Q: The target is a carrier domain-containing protein from the FCB group, with this sequence: MATGTWEKLRMLVSKQFSIHQRHIKPDTNIYADLGADELDILNLSIRVEETFNIHIPNEKLATLRGRAEGIVALIATLSCEQRPARTLGTLNSQGK

The starting binder is this nanobody, with each chain numbered sequentially: QVQLVESGGGLVQAGGSLRLACIASGRGFSTYNMAWFRQAPGKEREFVAAILSSGDKTYYGESVKGRFTISRDNAKNTVYLQMNRLKPEDTAVYFCAAFRFVEDPSGDPGLESFWGQGTQVTVSS

Co-folded model of the target and the binder:
Amino acid sequence: MATGTWEKLRMLVSKQFSIHQRHIKPDTNIYADLGADELDILNLSIRVEETFNIHIPNEKLATLRGRAEGIVALIATLSCEQRPARTLGTLNSQGK
Amino acid sequence: QVQLVESGGGLVQAGGSLRLACIASGRGFSTYNMAWFRQAPGKEREFVAAILSSGDKTYYGESVKGRFTISRDNAKNTVYLQMNRLKPEDTAVYFCAAFRFVEDPSGDPGLESFWGQGTQVTVSS
């Protein structure tokens, strides 16, 4: 479910905080473990929105202060909720 | 290199209004996202508001949503924070910040950021 999402998130964090991806684990806390300040959290949220084509509501920004796996879950939830209108309640019969 | 200077702080009665300004010097103001943060004595720095370089998206901290408005004027290299219906809880030093993520194929990518020195806002009851 989140393998591609996880890899993209890890790359974003790696580049912003100048650390190797191998040091970023699902239980890594962006705020506490990587020394992010509030500006880092804000910037990361913007880059996540751009990368995943989602909008992170202001009340959800605190999630970015937590564990990386929580951020992956948030991205997956928002991606699902914010898909174009053909995603809700509709099976795609044009298939592949 | 960007230098940021805040102004407009001061003492105001609860319920009043105040408008902060942050003037940027240096090149490329229009390419930076801008933000306001605040810090009261003994508390962590708190996000207040942000506006993207494009000007088309704004963000607000939950405690100020509906009362504060961020705006920018790229011709004047200035970002503003309009603060209405002020409460004693809004008392803090307010800091302006500029930031953008730099992709540098010949160097390390990273967050480029600059902070102002802050302006005091005091809201009396």

A: All structures and binding effects discussed here are computed predictions; none comes from a laboratory measurement.

Q: Would P109->R, in the binder's CDR3, bind better or worse than the starting design?

A: Worse, by prediction. P109 rests against target K15, whereas the arginine candidate has no reliable placement. Nearby positive charges or the loss of proline's rigidity might be responsible. The starting design remains the running best.

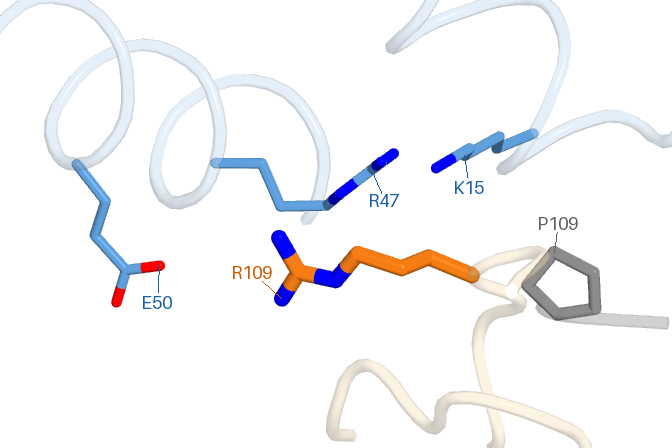
P109->R is overlaid on the earlier pose near target K15, R47 and E50, with the old side chain gray, the new one orange and target residues blue. These views use one predicted model apiece and draw its polar contacts as dashes; the text follows the consensus of the predictions, so the two can differ.

Q: Is the candidate with Y59->F, A97->L and G110->F an improvement?

A: No, it's a large predicted step backward. Originally, CDR2's Y59 hydrogen-bonds to target E49, while in CDR3 A97 sits against target L39 and G110 grazes target K15 and Q16. Phenylalanine lacks Y59's hydroxyl, and the other substitutions add bulk, but the modelled complex is too uncertain to show which matters.

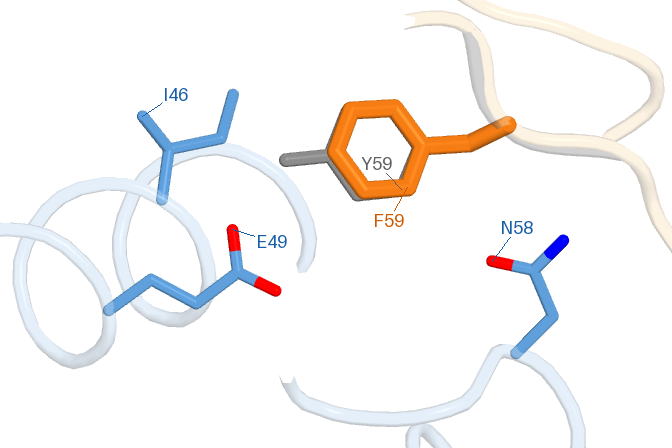
Y59->F is overlaid on the earlier pose near target I46, E49 and N58.

Q: What happens to binding with D108->R, P109->R and L111->G, all in CDR3?

A: It is predicted to rise sharply, and this becomes the running best. Position 108, previously without lasting contact, gains a backbone hydrogen bond to target S18. R109 only brushes target K15 and S18. Position 111 trades packing against target D40 and N43 for a backbone-to-backbone hydrogen bond with target Q16.

Elsewhere, binder E44 gains a salt bridge to target R65, binder R100 a backbone hydrogen bond to target N43, and binder S113 contact with target L39. Glycine may let the loop lie closer, though no single substitution can take the credit.

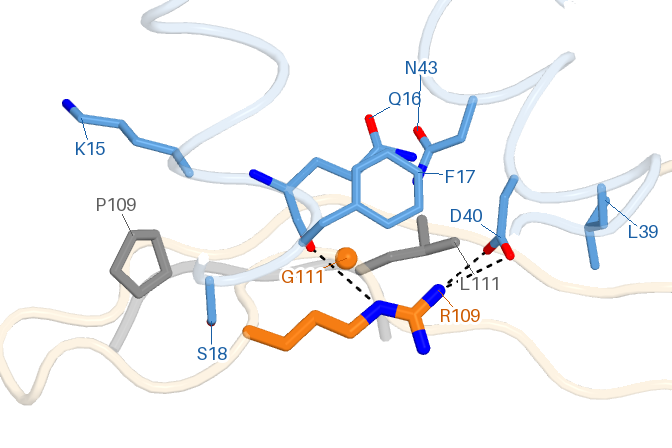
L111->G and P109->R are shown with target K15, Q16, S18, D40 and N43.

Q: Is complex formation favoured or disfavoured by adding K57->R in CDR2?

A: Strongly disfavoured, in the prediction. K57 has no stable contact in the running best, while arginine forms a salt bridge with target E49 and hydrogen bonds to target H55 and the I56 backbone. However, binder E44, R45 and Y59 lose contacts with target R65, E38 and I46, respectively. The local gains seem to cost more elsewhere.

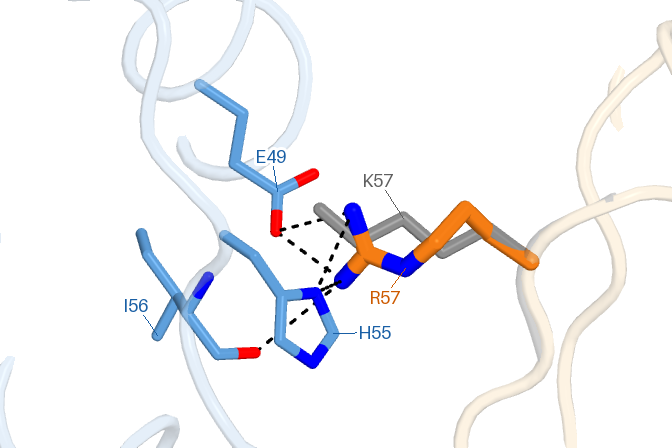
K57->R appears beside target E49, H55 and I56, with the old binder overlaid on the new pose.

Q: If F101->L in CDR3 were built, would it beat the running best?

A: Probably not; it is expected to fall far short. Phenylalanine lies against target K15, Q16 and R47, while leucine meets target Q16 and N43. Binder R100, G111 and W115 lose their hydrogen bonds to target N43, Q16 and D37. The broad ring may support the loop by spanning those long target side chains.

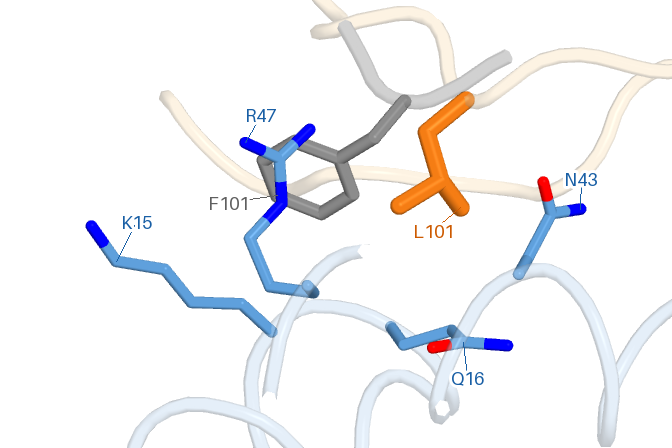
F101->L is shown with target K15, Q16, N43 and R47.

Q: Would E103->Y in CDR3 bind better or worse than the running best?

A: Far worse, as modelled. Tyrosine packs against target K15, which glutamate only skims, but binder R100, G111 and W115 again lose their hydrogen bonds. A negative charge may suit that lysine's surroundings better than a bulky ring.

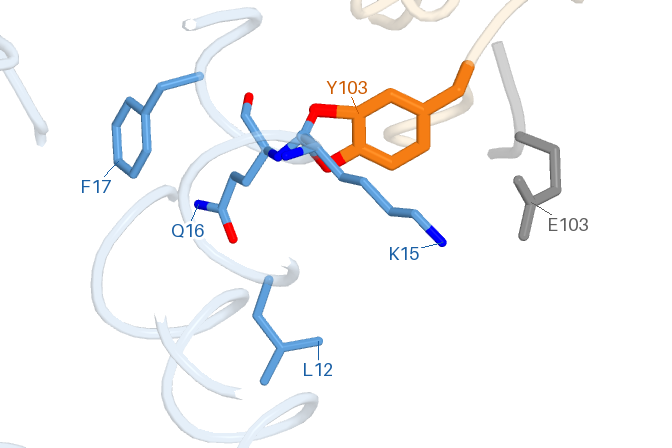
E103->Y is shown with target L12, K15, Q16 and F17.

Q: Are the CDR3 substitutions F99->Y, R108->Y and S113->D an improvement together?

A: No, the prediction is a major step backward. F99 normally nestles among target L39, L42, N43 and I46, binder R108 bonds to target S18, and binder S113 meets target L39. This candidate has no dependable pose. A hydroxyl and a charge may be unwelcome on that largely hydrophobic patch, but their effects can't be separated from the change at 108.

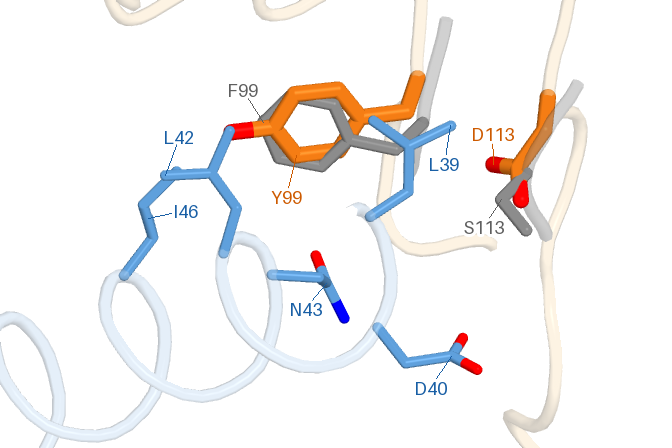
F99->Y and S113->D are shown with target L39, D40, L42, N43 and I46.

Q: What happens to binding with F101->D?

A: It is predicted to drop steeply. Aspartate replaces the ring's packing with a hydrogen bond to target N43 and a salt bridge to target R47. Meanwhile, binder E44 loses its salt bridge, and binder R100 and G111 their backbone bonds. As with leucine, the new contacts apparently can't replace the aromatic surface.

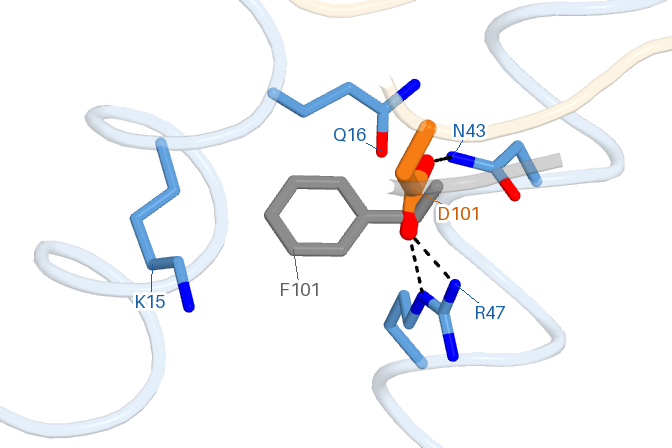
F101->D is shown with target K15, Q16, N43 and R47.

Q: Does A50->G in CDR2 favour or disfavour complex formation?

A: It heavily disfavours the modelled complex. Alanine lightly touches target L42, and glycine keeps no regular contact. The binder shifts, losing Y59's packing against target I46 and Y60's backbone hydrogen bond to target N58. That small methyl group may steady the strand or set its spacing from the target.

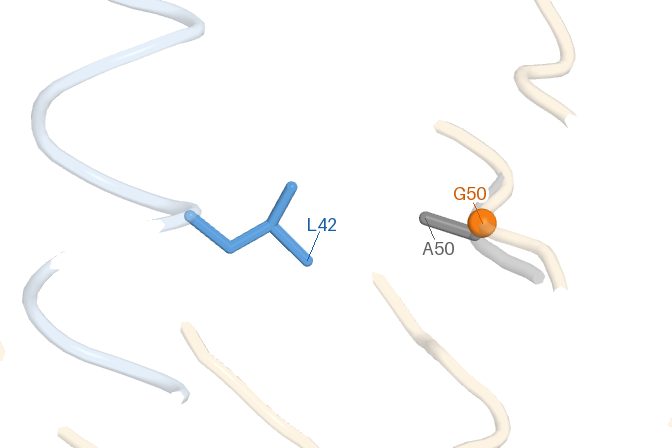
A50->G is shown with target L42.

Q: Would a candidate with A35->S in CDR1, plus R100->L and S113->G in CDR3, beat the running best?

A: Probably not; it is predicted to fall short. Position 35 still grazes target L39 and L42, position 100 keeps its backbone bond to target N43, and position 113 loosens its contact with target L39. Binder F101 gains target I46 but leaves K15 and Q16. That rearrangement may be the cost, though which substitution drives it is unclear.

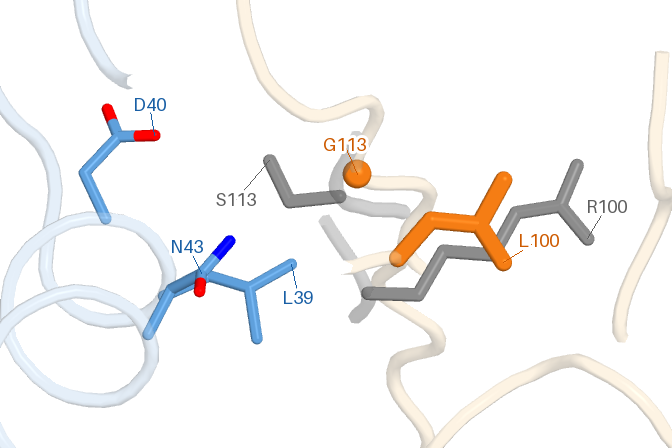
R100->L and S113->G are shown with target L39, D40 and N43.

Q: Would L52->G in CDR2, with G107->M and R109->P in CDR3, bind better or worse?

A: Worse, according to the prediction. Position 52 gives up its hydrophobic contact with target I46, position 107 stays unengaged, and the restored proline makes a backbone hydrogen bond to target S18. Binder N33 and Y59 gain packing against target I46 and E49, but binder E44, G111 and W115 lose their polar links, which may outweigh those gains.

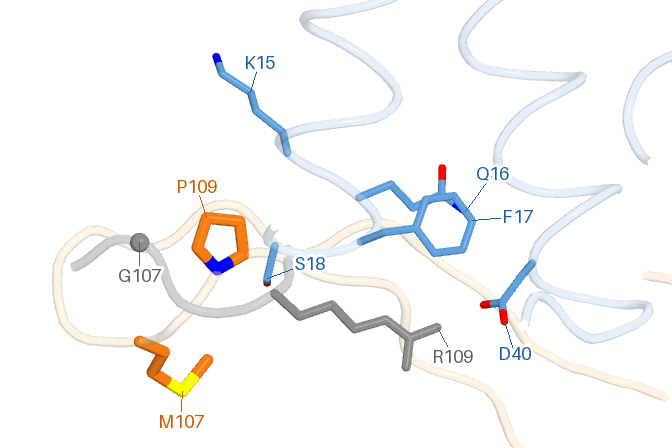
R109->P and G107->M are shown with target K15, Q16, F17, S18 and D40.

Q: Is F29->A in CDR1, with P105->S and S113->A in CDR3, an improvement?

A: No, it's a big computed step backward. Positions 29 and 105 have no lasting target contact before or after, and A113 only skims target L39. Binder K57 and Y59 gain contacts, while framework F37, E44 and R45 lose ones to target L42, R65 and E38. Altered loop shapes could be responsible, but the contacts don't identify a cause.

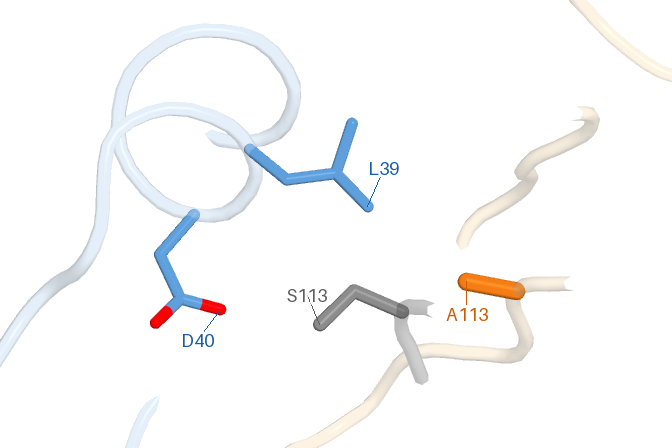
S113->A is shown with target L39 and D40.

Q: What happens to binding with S113->G alone?

A: It is predicted to go up, and this candidate becomes the running best. Serine packs against target L39 and glycine hardly reaches it, so the contacts don't explain the gain; extra backbone freedom is one possibility. It also suggests that the earlier setback involving S113->G came from including A35->S, R100->L or both.

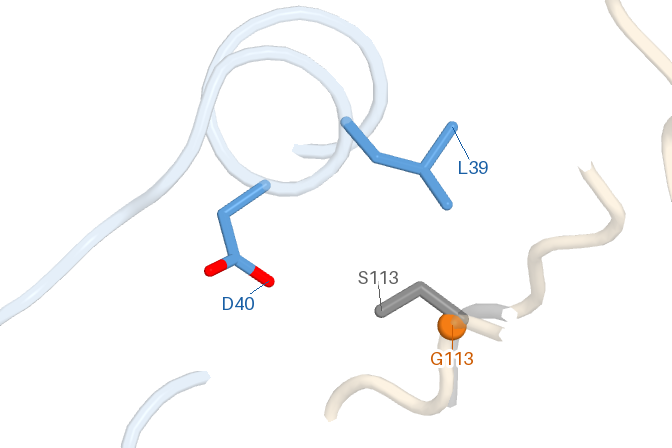
S113->G is shown with target L39 and D40.

Q: Is complex formation favoured or disfavoured by adding D56->G and K57->R in CDR2, with G111->L?

A: Greatly disfavoured, as computed. Position 56 remains unengaged, and position 57 swaps a faint contact with target E49 for one with E50. Leucine at 111 packs against target L39, D40 and N43 in place of the backbone bond to Q16. Binder R109 gains a backbone bond to target S18, but binder R100 and W115 lose their hydrogen bonds. This fits a preference for glycine at 111, although K57->R also fares badly alone.

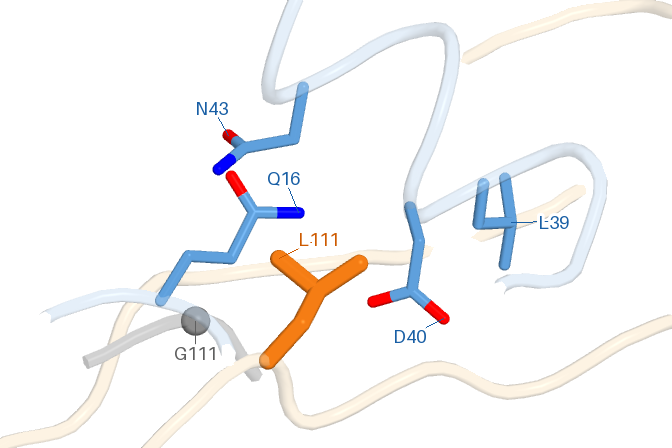
G111->L is shown with target Q16, L39, D40 and N43.

Q: If R100->T were built, would it beat the running best?

A: Probably not; the prediction puts it far behind. Threonine keeps the backbone bond to target N43, yet binder Y59 and G111 lose their hydrogen bonds to target E49 and Q16. Arginine's side chain may help organise the loop even though its target contact is a backbone one.

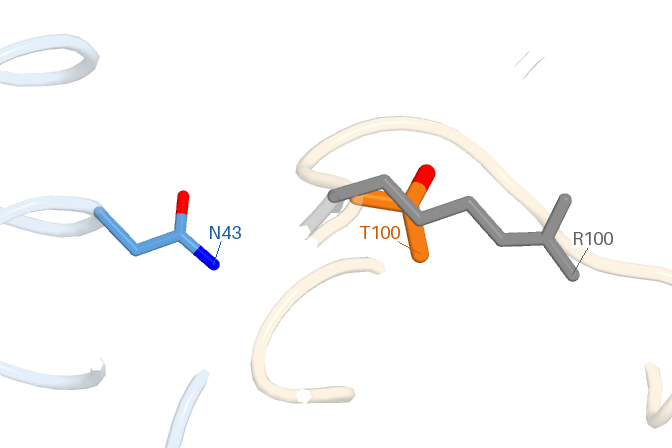
R100->T is shown with target N43.

Q: Would F99->H, R100->H and F101->T together bind better or worse?

A: Much worse, by prediction. H99 retains target L39 and hydrogen-bonds to N43, but lets go of L42 and I46. Binder positions 100 and 101 disengage, and binder E103 loses the salt bridge it has with target K15 in the running best. Smaller, more polar residues probably cover this surface less well than two phenylalanines.

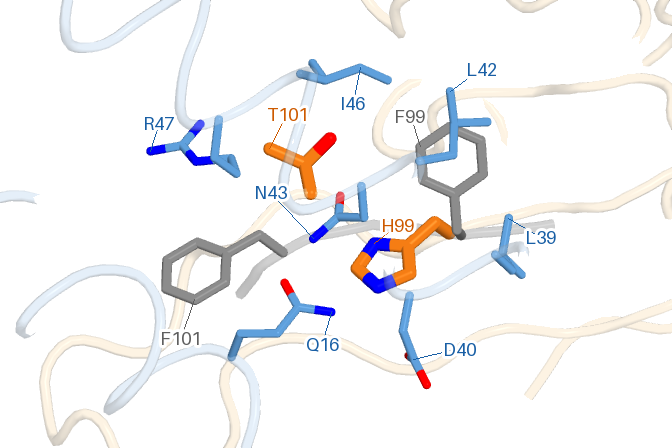
F99->H and F101->T are shown with target Q16, L39, L42, N43, I46 and R47.

Q: Is the CDR3 combination A97->V, A98->L and G111->V an improvement?

A: No, it's a large modelled setback. Position 97 moves from target L39 to L42, and position 98 loses its light touch on L39. V111 leaves target Q16 to pack against I41 and form backbone bonds with L61 and A62. The binder repositions, losing F37's contacts with target E38 and L39, and E44's salt bridge. The added bulk may not fit the earlier arrangement.

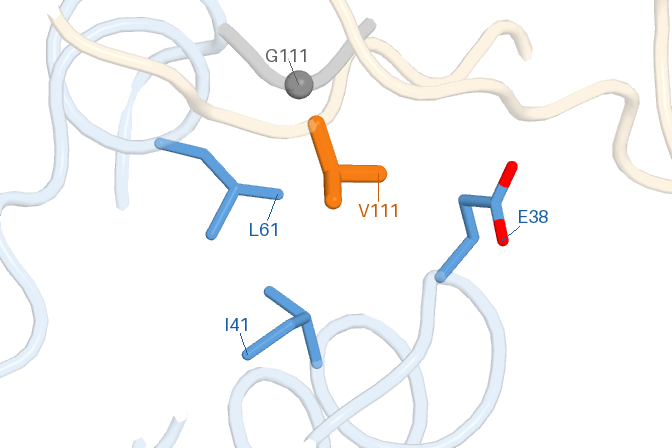
G111->V appears beside target E38, I41 and L61, with the old binder overlaid on the new pose.

Q: What happens to binding with F101->D, G110->T and F114->V in CDR3?

A: It is expected to fall a long way. D101 only grazes target N43 and R47, T110 loses glycine's backbone bond to target K15, and position 114 still just brushes target L39. Binder Y60, R100 and E103 also lose polar links. F101->D probably contributes, given its result alone, but the others' shares are unknown.

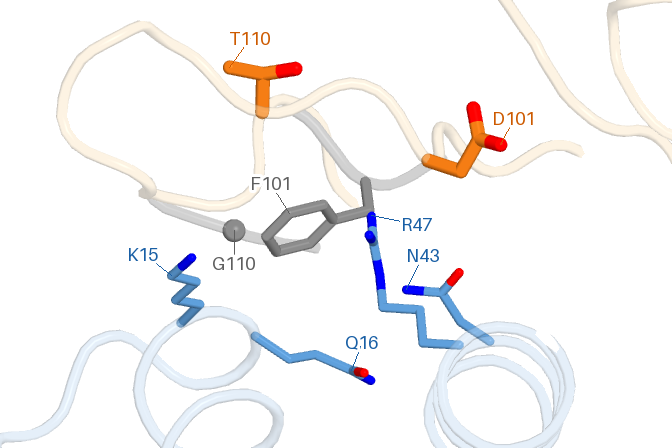
F101->D and G110->T are shown with target K15, Q16, N43 and R47.

Q: Which design is best overall?

A: The one carrying D108->R, P109->R, L111->G and S113->G. It is predicted to bind far better than the start, with a confidently modelled interface. Its sequence is: QVQLVESGGGLVQAGGSLRLACIASGRGFSTYNMAWFRQAPGKEREFVAAILSSGDKTYYGESVKGRFTISRDNAKNTVYLQMNRLKPEDTAVYFCAAFRFVEDPSGRRGGEGFWGQGTQVTVSS

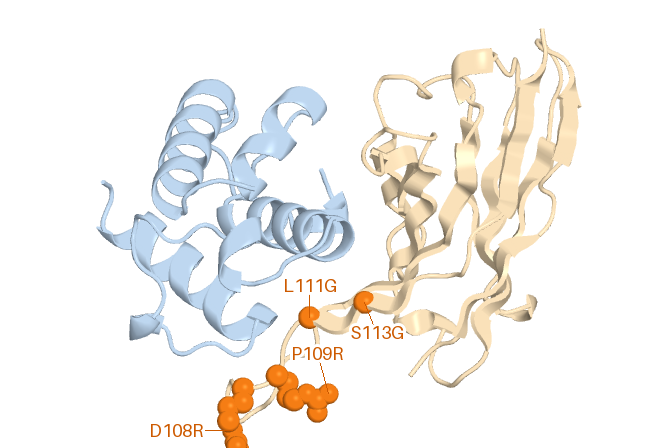
The whole complex shows the target in pale blue and the binder in pale orange, with side chains that differ from the start as orange spheres.

Q: What does this target want from a binder?

A: The predictions favour hydrophobic cover for the helical patch at target L39, L42 and I46. Binder F99 spans it, surrounded by F37, F47, L52, Y59, W115 and a small A97. They also favour phenylalanine at binder 101, lying across target K15, Q16 and R47.

Next to that, they favour a glycine-rich CDR3 stretch, with G110 and G111 bonding to the backbone of target K15 and Q16, and another glycine at 113. Binder R100, R108 and Y60 add backbone bonds to target N43, S18 and N58. Binder E44, R45 and E103 complement the charges of target R65, E38 and K15, while binder Y59 and W115 hydrogen-bond to target E49 and D37.

The predictions disfavour replacing binder F101, R100 or E103, trimming A50, and putting arginine at 57. Combined substitutions also argue, less directly, against polarity at 99 and bulk at 97, 110 or 111. Above all, they favour preserving the network of backbone bonds and framework contacts over gaining one attractive local interaction.